User: What surface of the target does this minibinder cover? The target is an endonuclease NucS domain-containing protein from Pseudomonas.

Target sequence: MNKLESKIRDYLSDNLELIEKGLMLIKKEFPLENSHGAGGSIDILAKDKLGHYVVIEIKRSDQVARAALHELTKYTALLRSTKGIRRENIRTILLSTTWHELRVPFQEYCRVCEVPSEGFLITADANGRVSNVEPIVPSISSKPLCISRQQSIFFFTDLKK

Starting binder: SIYENFVEVLIATYMYDFSEKDKEEFRELVRELLEKSGGENLFDKIDELAEEFVERKRKENAQ

Co-folded model of the target and the binder:
Amino acid sequence: MNKLESKIRDYLSDNLELIEKGLMLIKKEFPLENSHGAGGSIDILAKDKLGHYVVIEIKRSDQVARAALHELTKYTALLRSTKGIRRENIRTILLSTTWHELRVPFQEYCRVCEVPSEGFLITADANGRVSNVEPIVPSISSKPLCISRQQSIFFFTDLKK
Amino acid sequence: SIYENFVEVLIATYMYDFSEKDKEEFRELVRELLEKSGGENLFDKIDELAEEFVERKRKENAQ
């Protein structure tokens, strides 16, 4: 485990308002059942003011960009299947200190994911203290992905053709 | 199924520059995997299938 990543996670879990006002921590390193063969834990599981579950993943660099998006999707699926949380009540957030190689895969992920997703560029010092959190606006997305439900419906139609 | 969106995320993030024919070929391979598999660990198996598929297709297209 990367020590800096863990420090950033710990700092953000105590300062969730830096990401979004009204977020409440459910658990750091929220464990997911390993019956599906993909052991792991969500970096931060939170709840927003409207009662949505917010799956938050933190990366120290964008070198693992694709894997982070696949993990977010797997975590969403596992929350739905093992905890009975409805898709409409889940959203995901990806935080990274760099976004050079992550931008295009994230834009594509946002086009097809079933749940609303947001990305943030974070600035952290060597002790994991986060001084800035800036949203990443996908170049092809017009607005926050609160409307990803329409995108998901379109996608299901294509998948079933 | 819980795998449908995962498959589309893999296509969007691994195969965005692939033809629609190749993307559909991958979907068919996953469908066959799901039909024949009653076991656990299908997320990992689908991941592995995607990596192998992409590697194979990129080698073929480099010819």

Advisor: Mainly two helical stretches of the target, around Arg66 to Leu78 and Val104 to Val112. The binder's first helix lies across both, with its third helix alongside. Every structure and binding outcome here is a prediction, with no measured affinity behind it.

User: What do E8D and L10F do in the first round?

Advisor: They are predicted to impair binding. Both first-helix positions keep their target partners, Val112 and His70 respectively, but binder Ala12 loses target Glu108 and binder Phe43 loses target Ala77. The fit may be disturbed. The starting design remains the parent sequence, the best so far.

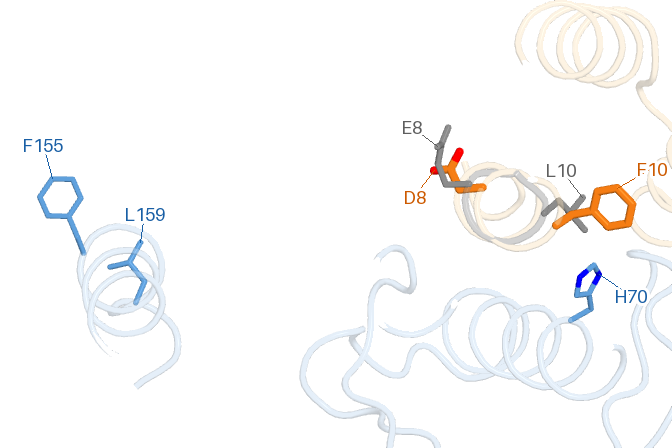
E8D and L10F near target His70 and Phe155, with old side chains gray, new ones orange and target residues blue. The close-ups each come from a single predicted structure, whose polar contacts are dashed; the text follows the consensus of the predictions, so the two can differ.

User: What about N5Q, V30A, K36T and E40D?

Advisor: Predicted binding is essentially unchanged, so the parent sequence stays. Binder Gln5 preserves asparagine's hydrogen bond to the backbone of target Val112. Binder Asp40 gives up a loop contact with target Ser35, and the other swaps lie off the interface.

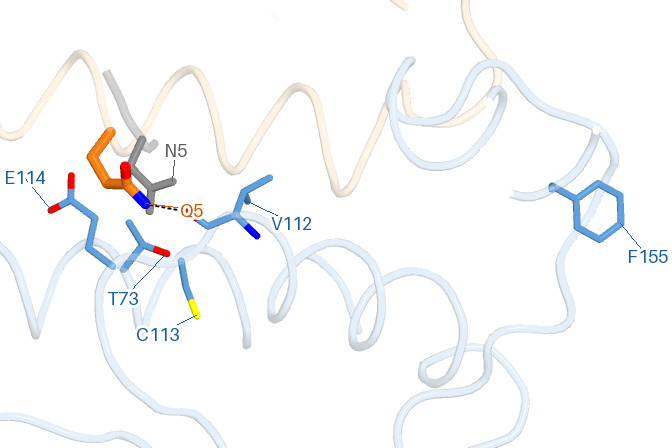
N5Q beside target Val112, Cys113 and Glu114.

User: And E4Q, V9I, L10Y and Y14E?

Advisor: This set is predicted to impair binding and is dropped. Binder Ile9 additionally reaches target Val112 and Cys113, and binder Glu14 forms a salt bridge with target Arg66. However, binder Asn5 loses its backbone hydrogen bond, which may outweigh those gains.

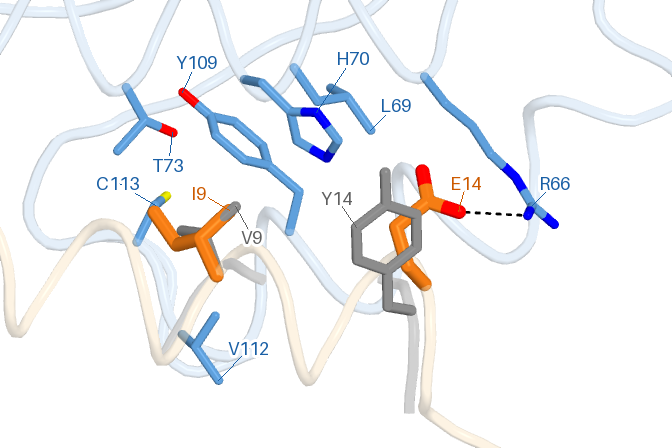
V9I and Y14E among target Arg66, His70, Tyr109 and Val112.

User: How do E24W and F43Y fare?

Advisor: The pair is predicted to impair binding, so neither stays. Binder Trp24 is off the interface. On the third helix, binder Tyr43 keeps target Lys74 and Leu78 but loses Ala77; its hydroxyl may suit this largely nonpolar patch poorly.

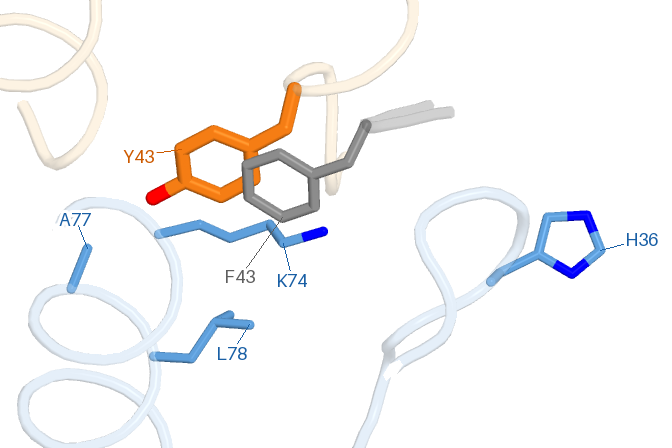
F43Y beside target Lys74, Ala77 and Leu78.

User: What happens with A12W and F43S?

Advisor: They are predicted to impair binding severely and are discarded. No reliable bound arrangement emerges. Tryptophan may crowd target Glu108 and Val112, where binder Ala12 sits, while serine removes the ring at binder position 43.

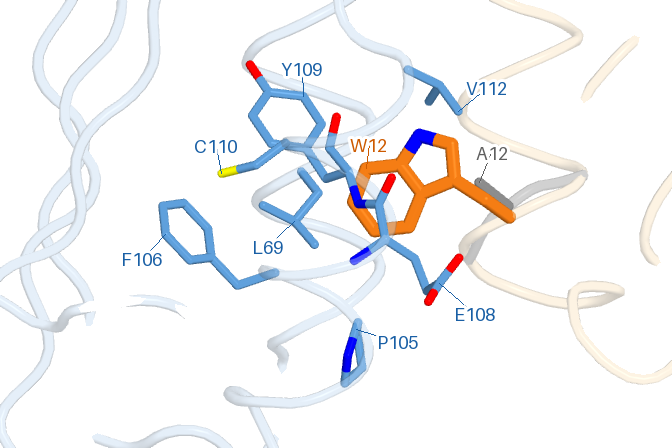
A12W laid onto the earlier pose, near target Glu108, Tyr109 and Val112.

User: And N5Q with D47Y?

Advisor: Together they are predicted to improve binding, and both enter the parent sequence. Binder Gln5 keeps the hydrogen bond and adds target Thr73 and Cys113. On the third helix, binder Tyr47 rests against target His70, which aspartate only grazes. The neutral round containing N5Q points toward the tyrosine, though neither swap is isolated.

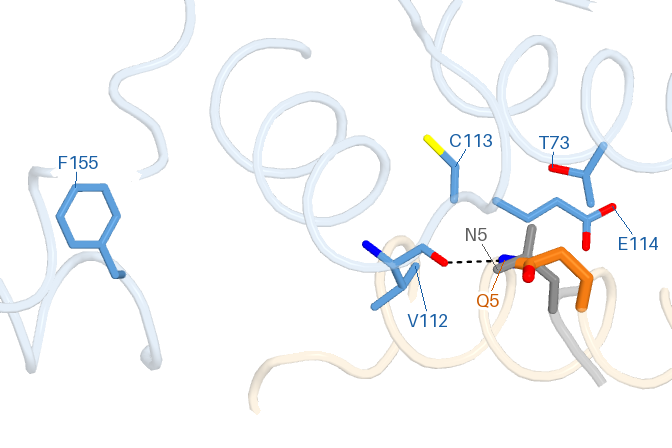
N5Q near target Thr73, Val112, Cys113 and Glu114.

User: What does F43M do alone?

Advisor: It is predicted to impair binding, so phenylalanine stays. Binder Met43 keeps target Lys74 but trades Leu78 for Ala38. A flexible chain probably covers this patch less well than a flat ring.

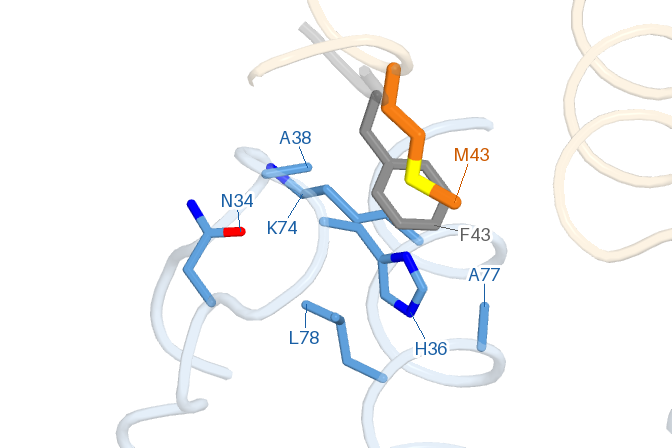
F43M among target Ala38, Lys74 and Leu78.

User: How about Y3W, Q5R, T13L and F43D?

Advisor: These are predicted to impair binding sharply, and none is kept. Binder Leu13 gains target Arg66 and His70, while binder Arg5 loses target Thr73 and Cys113. Binder Asp43 forms a salt bridge with target Lys74 but abandons Leu78, suggesting that charge cannot replace nonpolar coverage there.

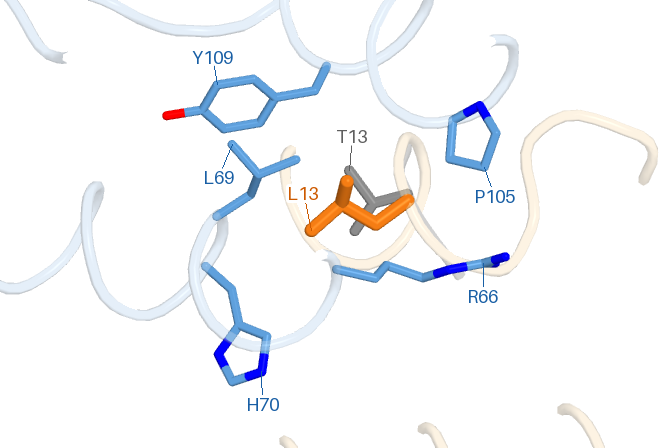
T13L among target Arg66, Leu69, His70, Pro105 and Tyr109.

User: And A12F, E40P, L42I and R58M?

Advisor: The combination is predicted to impair binding greatly and is set aside. The binder's placement becomes uncertain. Phenylalanine may not fit against target Glu108 and Val112, or proline may distort the binder's loop.

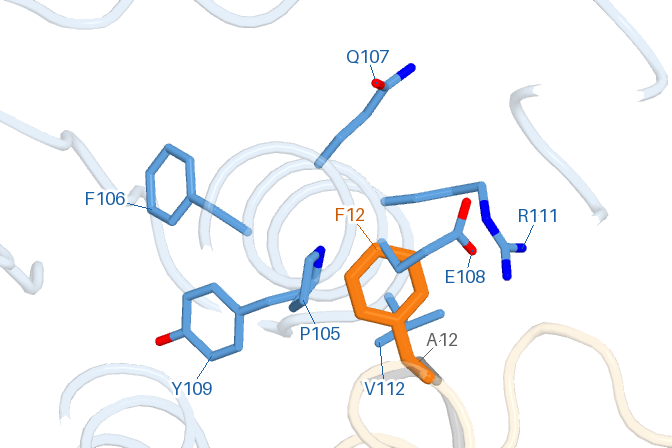
A12F laid onto the earlier pose, near target Glu108, Tyr109 and Val112.

User: What about Y14V?

Advisor: Shortening this side chain is predicted to impair binding, so tyrosine stays. Binder Tyr14, on the first helix, leans on target Arg66 and His70, whereas valine only brushes His70. It apparently lacks the reach.

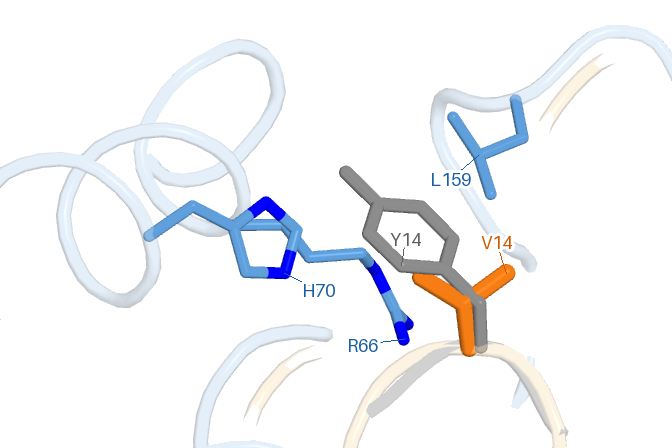
Y14V near target Arg66 and His70, with the old binder laid onto the new pose.

User: What comes of L10Y and E40P?

Advisor: They are predicted to impair binding heavily, leaving the parent sequence unchanged. Binder position 10 loses target His70, and binder Tyr16 loses target Val104 and Glu108. Next to the proline, binder Asn41 loses its backbone hydrogen bond to target His36. Either swap could be responsible.

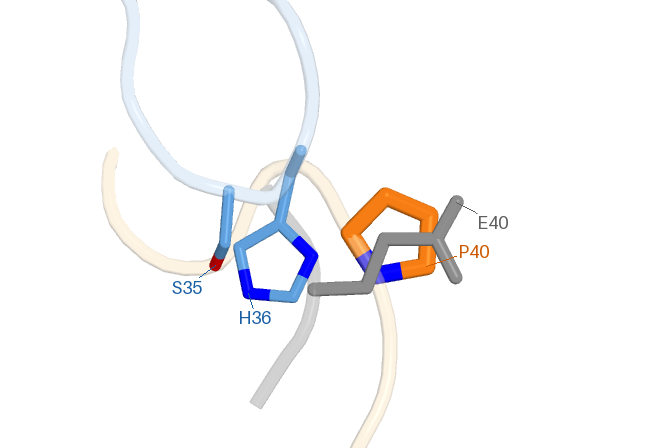
E40P beside target Ser35 and His36.

User: And Q5N with A12K?

Advisor: This pair is predicted to impair binding severely and is dropped. No dependable complex is modelled. Since the starting design accommodates Asn5, suspicion falls on the long lysine in binder Ala12's snug place, despite the nearby negative charge of target Glu108.

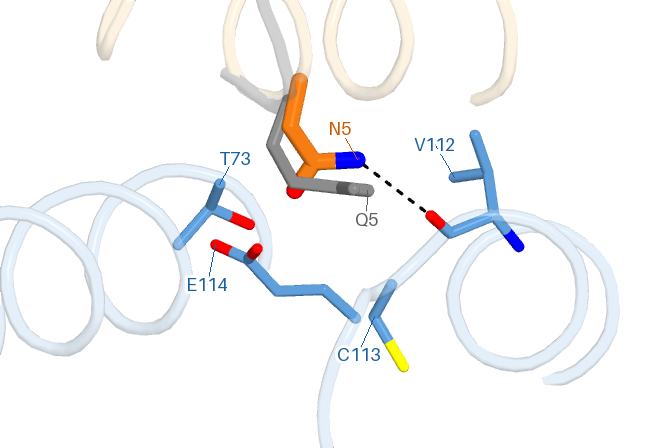
Q5N near target Thr73, Val112, Cys113 and Glu114.

User: How does F43A fare?

Advisor: By itself it is predicted to impair binding drastically, so it is discarded. Without the ring against target Lys74 and Leu78, the binder finds no convincing position. Binder Phe43 looks like an anchor.

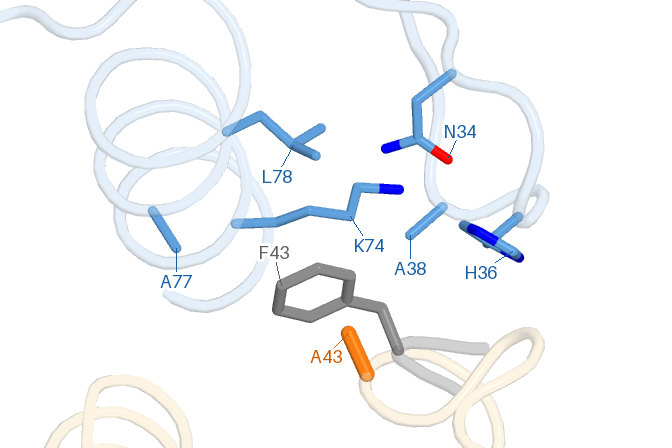
F43A near target Lys74, Ala77 and Leu78.

User: And F6S?

Advisor: This swap is predicted to improve binding and joins the parent sequence. On the first helix, binder Phe6 lies against target His70, Thr73 and Lys74; serine instead hydrogen-bonds to His70. Binder Asp44 gains a salt bridge with target Lys74, and binder Tyr47 reaches target Ala67. Removing the ring may let the third helix settle against the target.

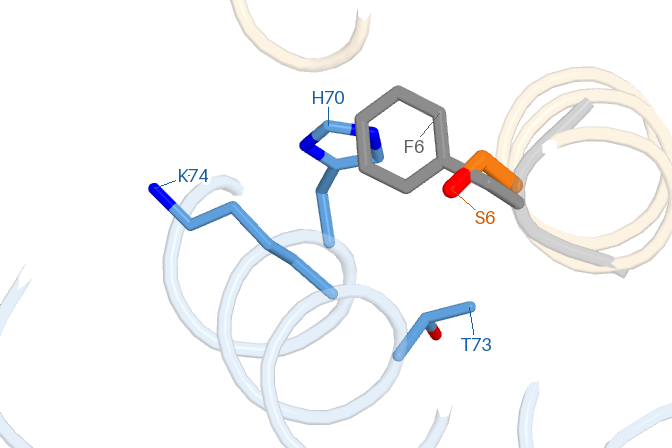
F6S beside target His70, Thr73 and Lys74.

User: What do E8Y and A12L do?

Advisor: They are predicted to impair binding strongly, and neither is retained. Both touch target Val112, but the binder shifts: its Leu12 misses target Glu108, its Thr13 loses target Tyr109, and its Tyr16 loses target Val104. The added bulk plausibly displaces the first helix.

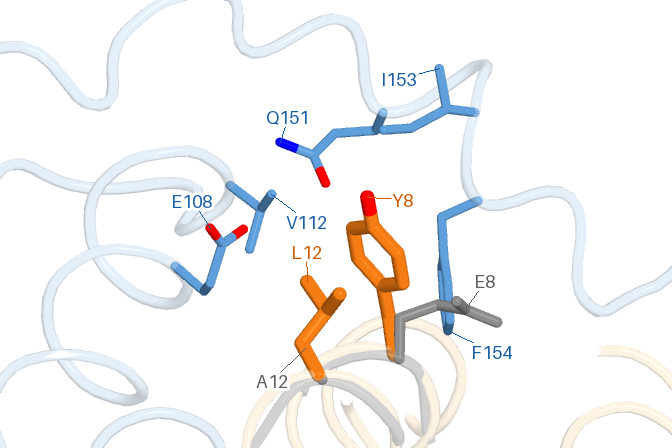
E8Y and A12L near target Glu108 and Val112, with the old binder laid onto the new pose.

User: What about A12I, E40S, F43N and Y47E?

Advisor: This group is predicted to impair binding severely and goes no further. The complex cannot be modelled with confidence. The binder loses the rings facing target Leu78 and His70 while gaining bulk at position 12, so the blame cannot be apportioned.

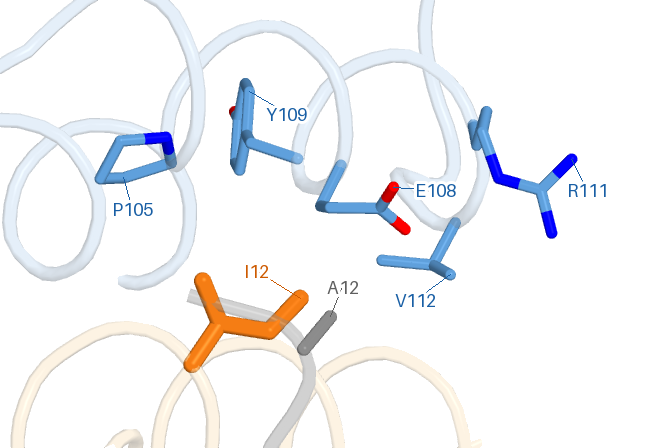
A12I near target Glu108, Tyr109 and Val112.

User: And E8W, A12T, Y14F and F43Y?

Advisor: They are predicted to impair binding greatly, so the parent sequence stands. The swapped positions keep their target partners, which explains little. Elsewhere, binder Ser6 loses its hydrogen bond to target His70 and binder Tyr16 loses target Glu108, hinting at a poorer fit.

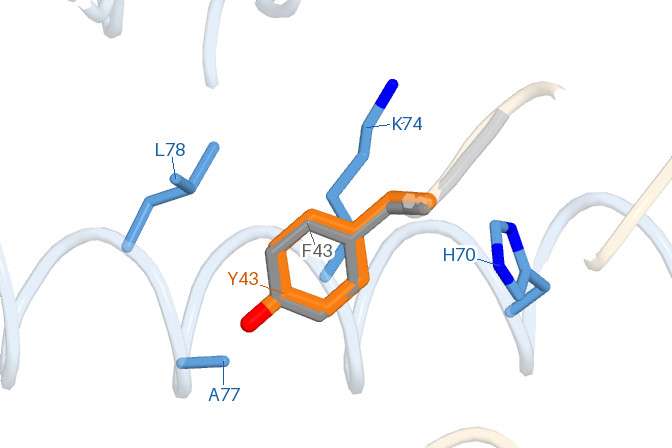
F43Y near target Lys74, Ala77 and Leu78, with the old binder laid onto the new pose.

User: How do E4D, D17G, E51M and R58E fare?

Advisor: Together they are predicted to improve binding, and all are carried forward. None of these binder positions steadily touches the target before or after, so contacts do not explain the gain. An effect on the binder's shape or charge is possible.

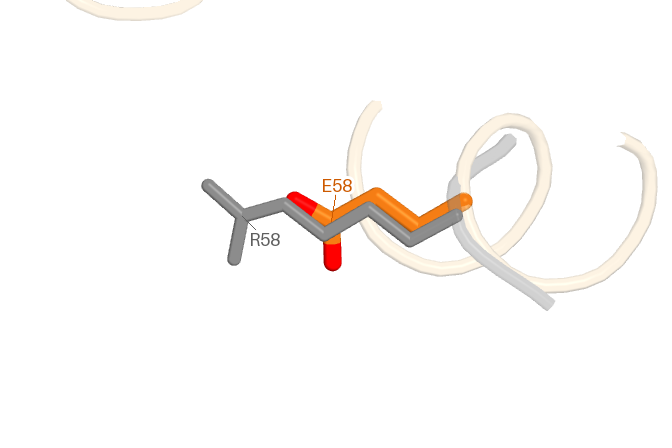
R58E, with no target residue close enough to draw.

User: Which design comes out best?

Advisor: The one combining E4D, N5Q, F6S, D17G, D47Y, E51M and R58E. It is predicted to improve binding greatly over the start, with a confidently modelled interface.

Final binder: SIYDQSVEVLIATYMYGFSEKDKEEFRELVRELLEKSGGENLFDKIYELAMEFVERKEKENAQ

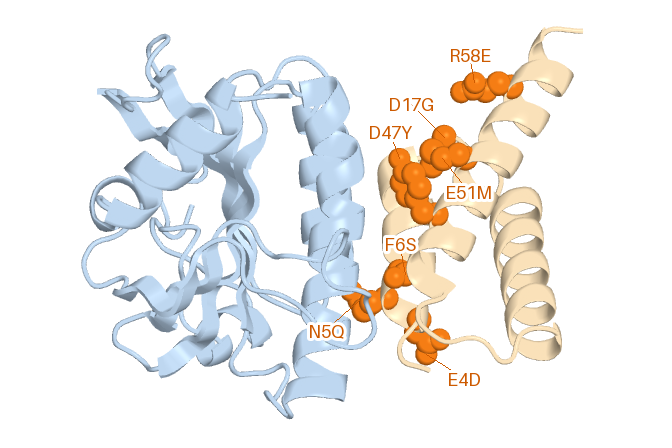
The final complex, target pale blue and binder pale orange, with side chains that differ from the start as orange spheres.

User: What does this target want from a binder?

Advisor: The predictions favor phenylalanine at binder position 43, covering target Lys74, Ala77 and Leu78. They also favor small, polar binder Ser6 at target His70, with binder Asp44 pairing with target Lys74 and binder Tyr47 against target Ala67 and His70.

Along the first helix, they favor an amide at binder position 5 for the target's Val112 backbone, and a long aromatic at binder position 14 for target Arg66. Binder Val9, Leu10, Thr13 and Tyr16 complete the largely nonpolar face. Ala12 is best left small, although its larger replacements all come with other swaps.

The predictions argue against replacing binder Phe43, shortening Tyr14 or adding bulk at position 12 and, more tentatively, against larger residues at binder positions 8 and 10 or proline at 40.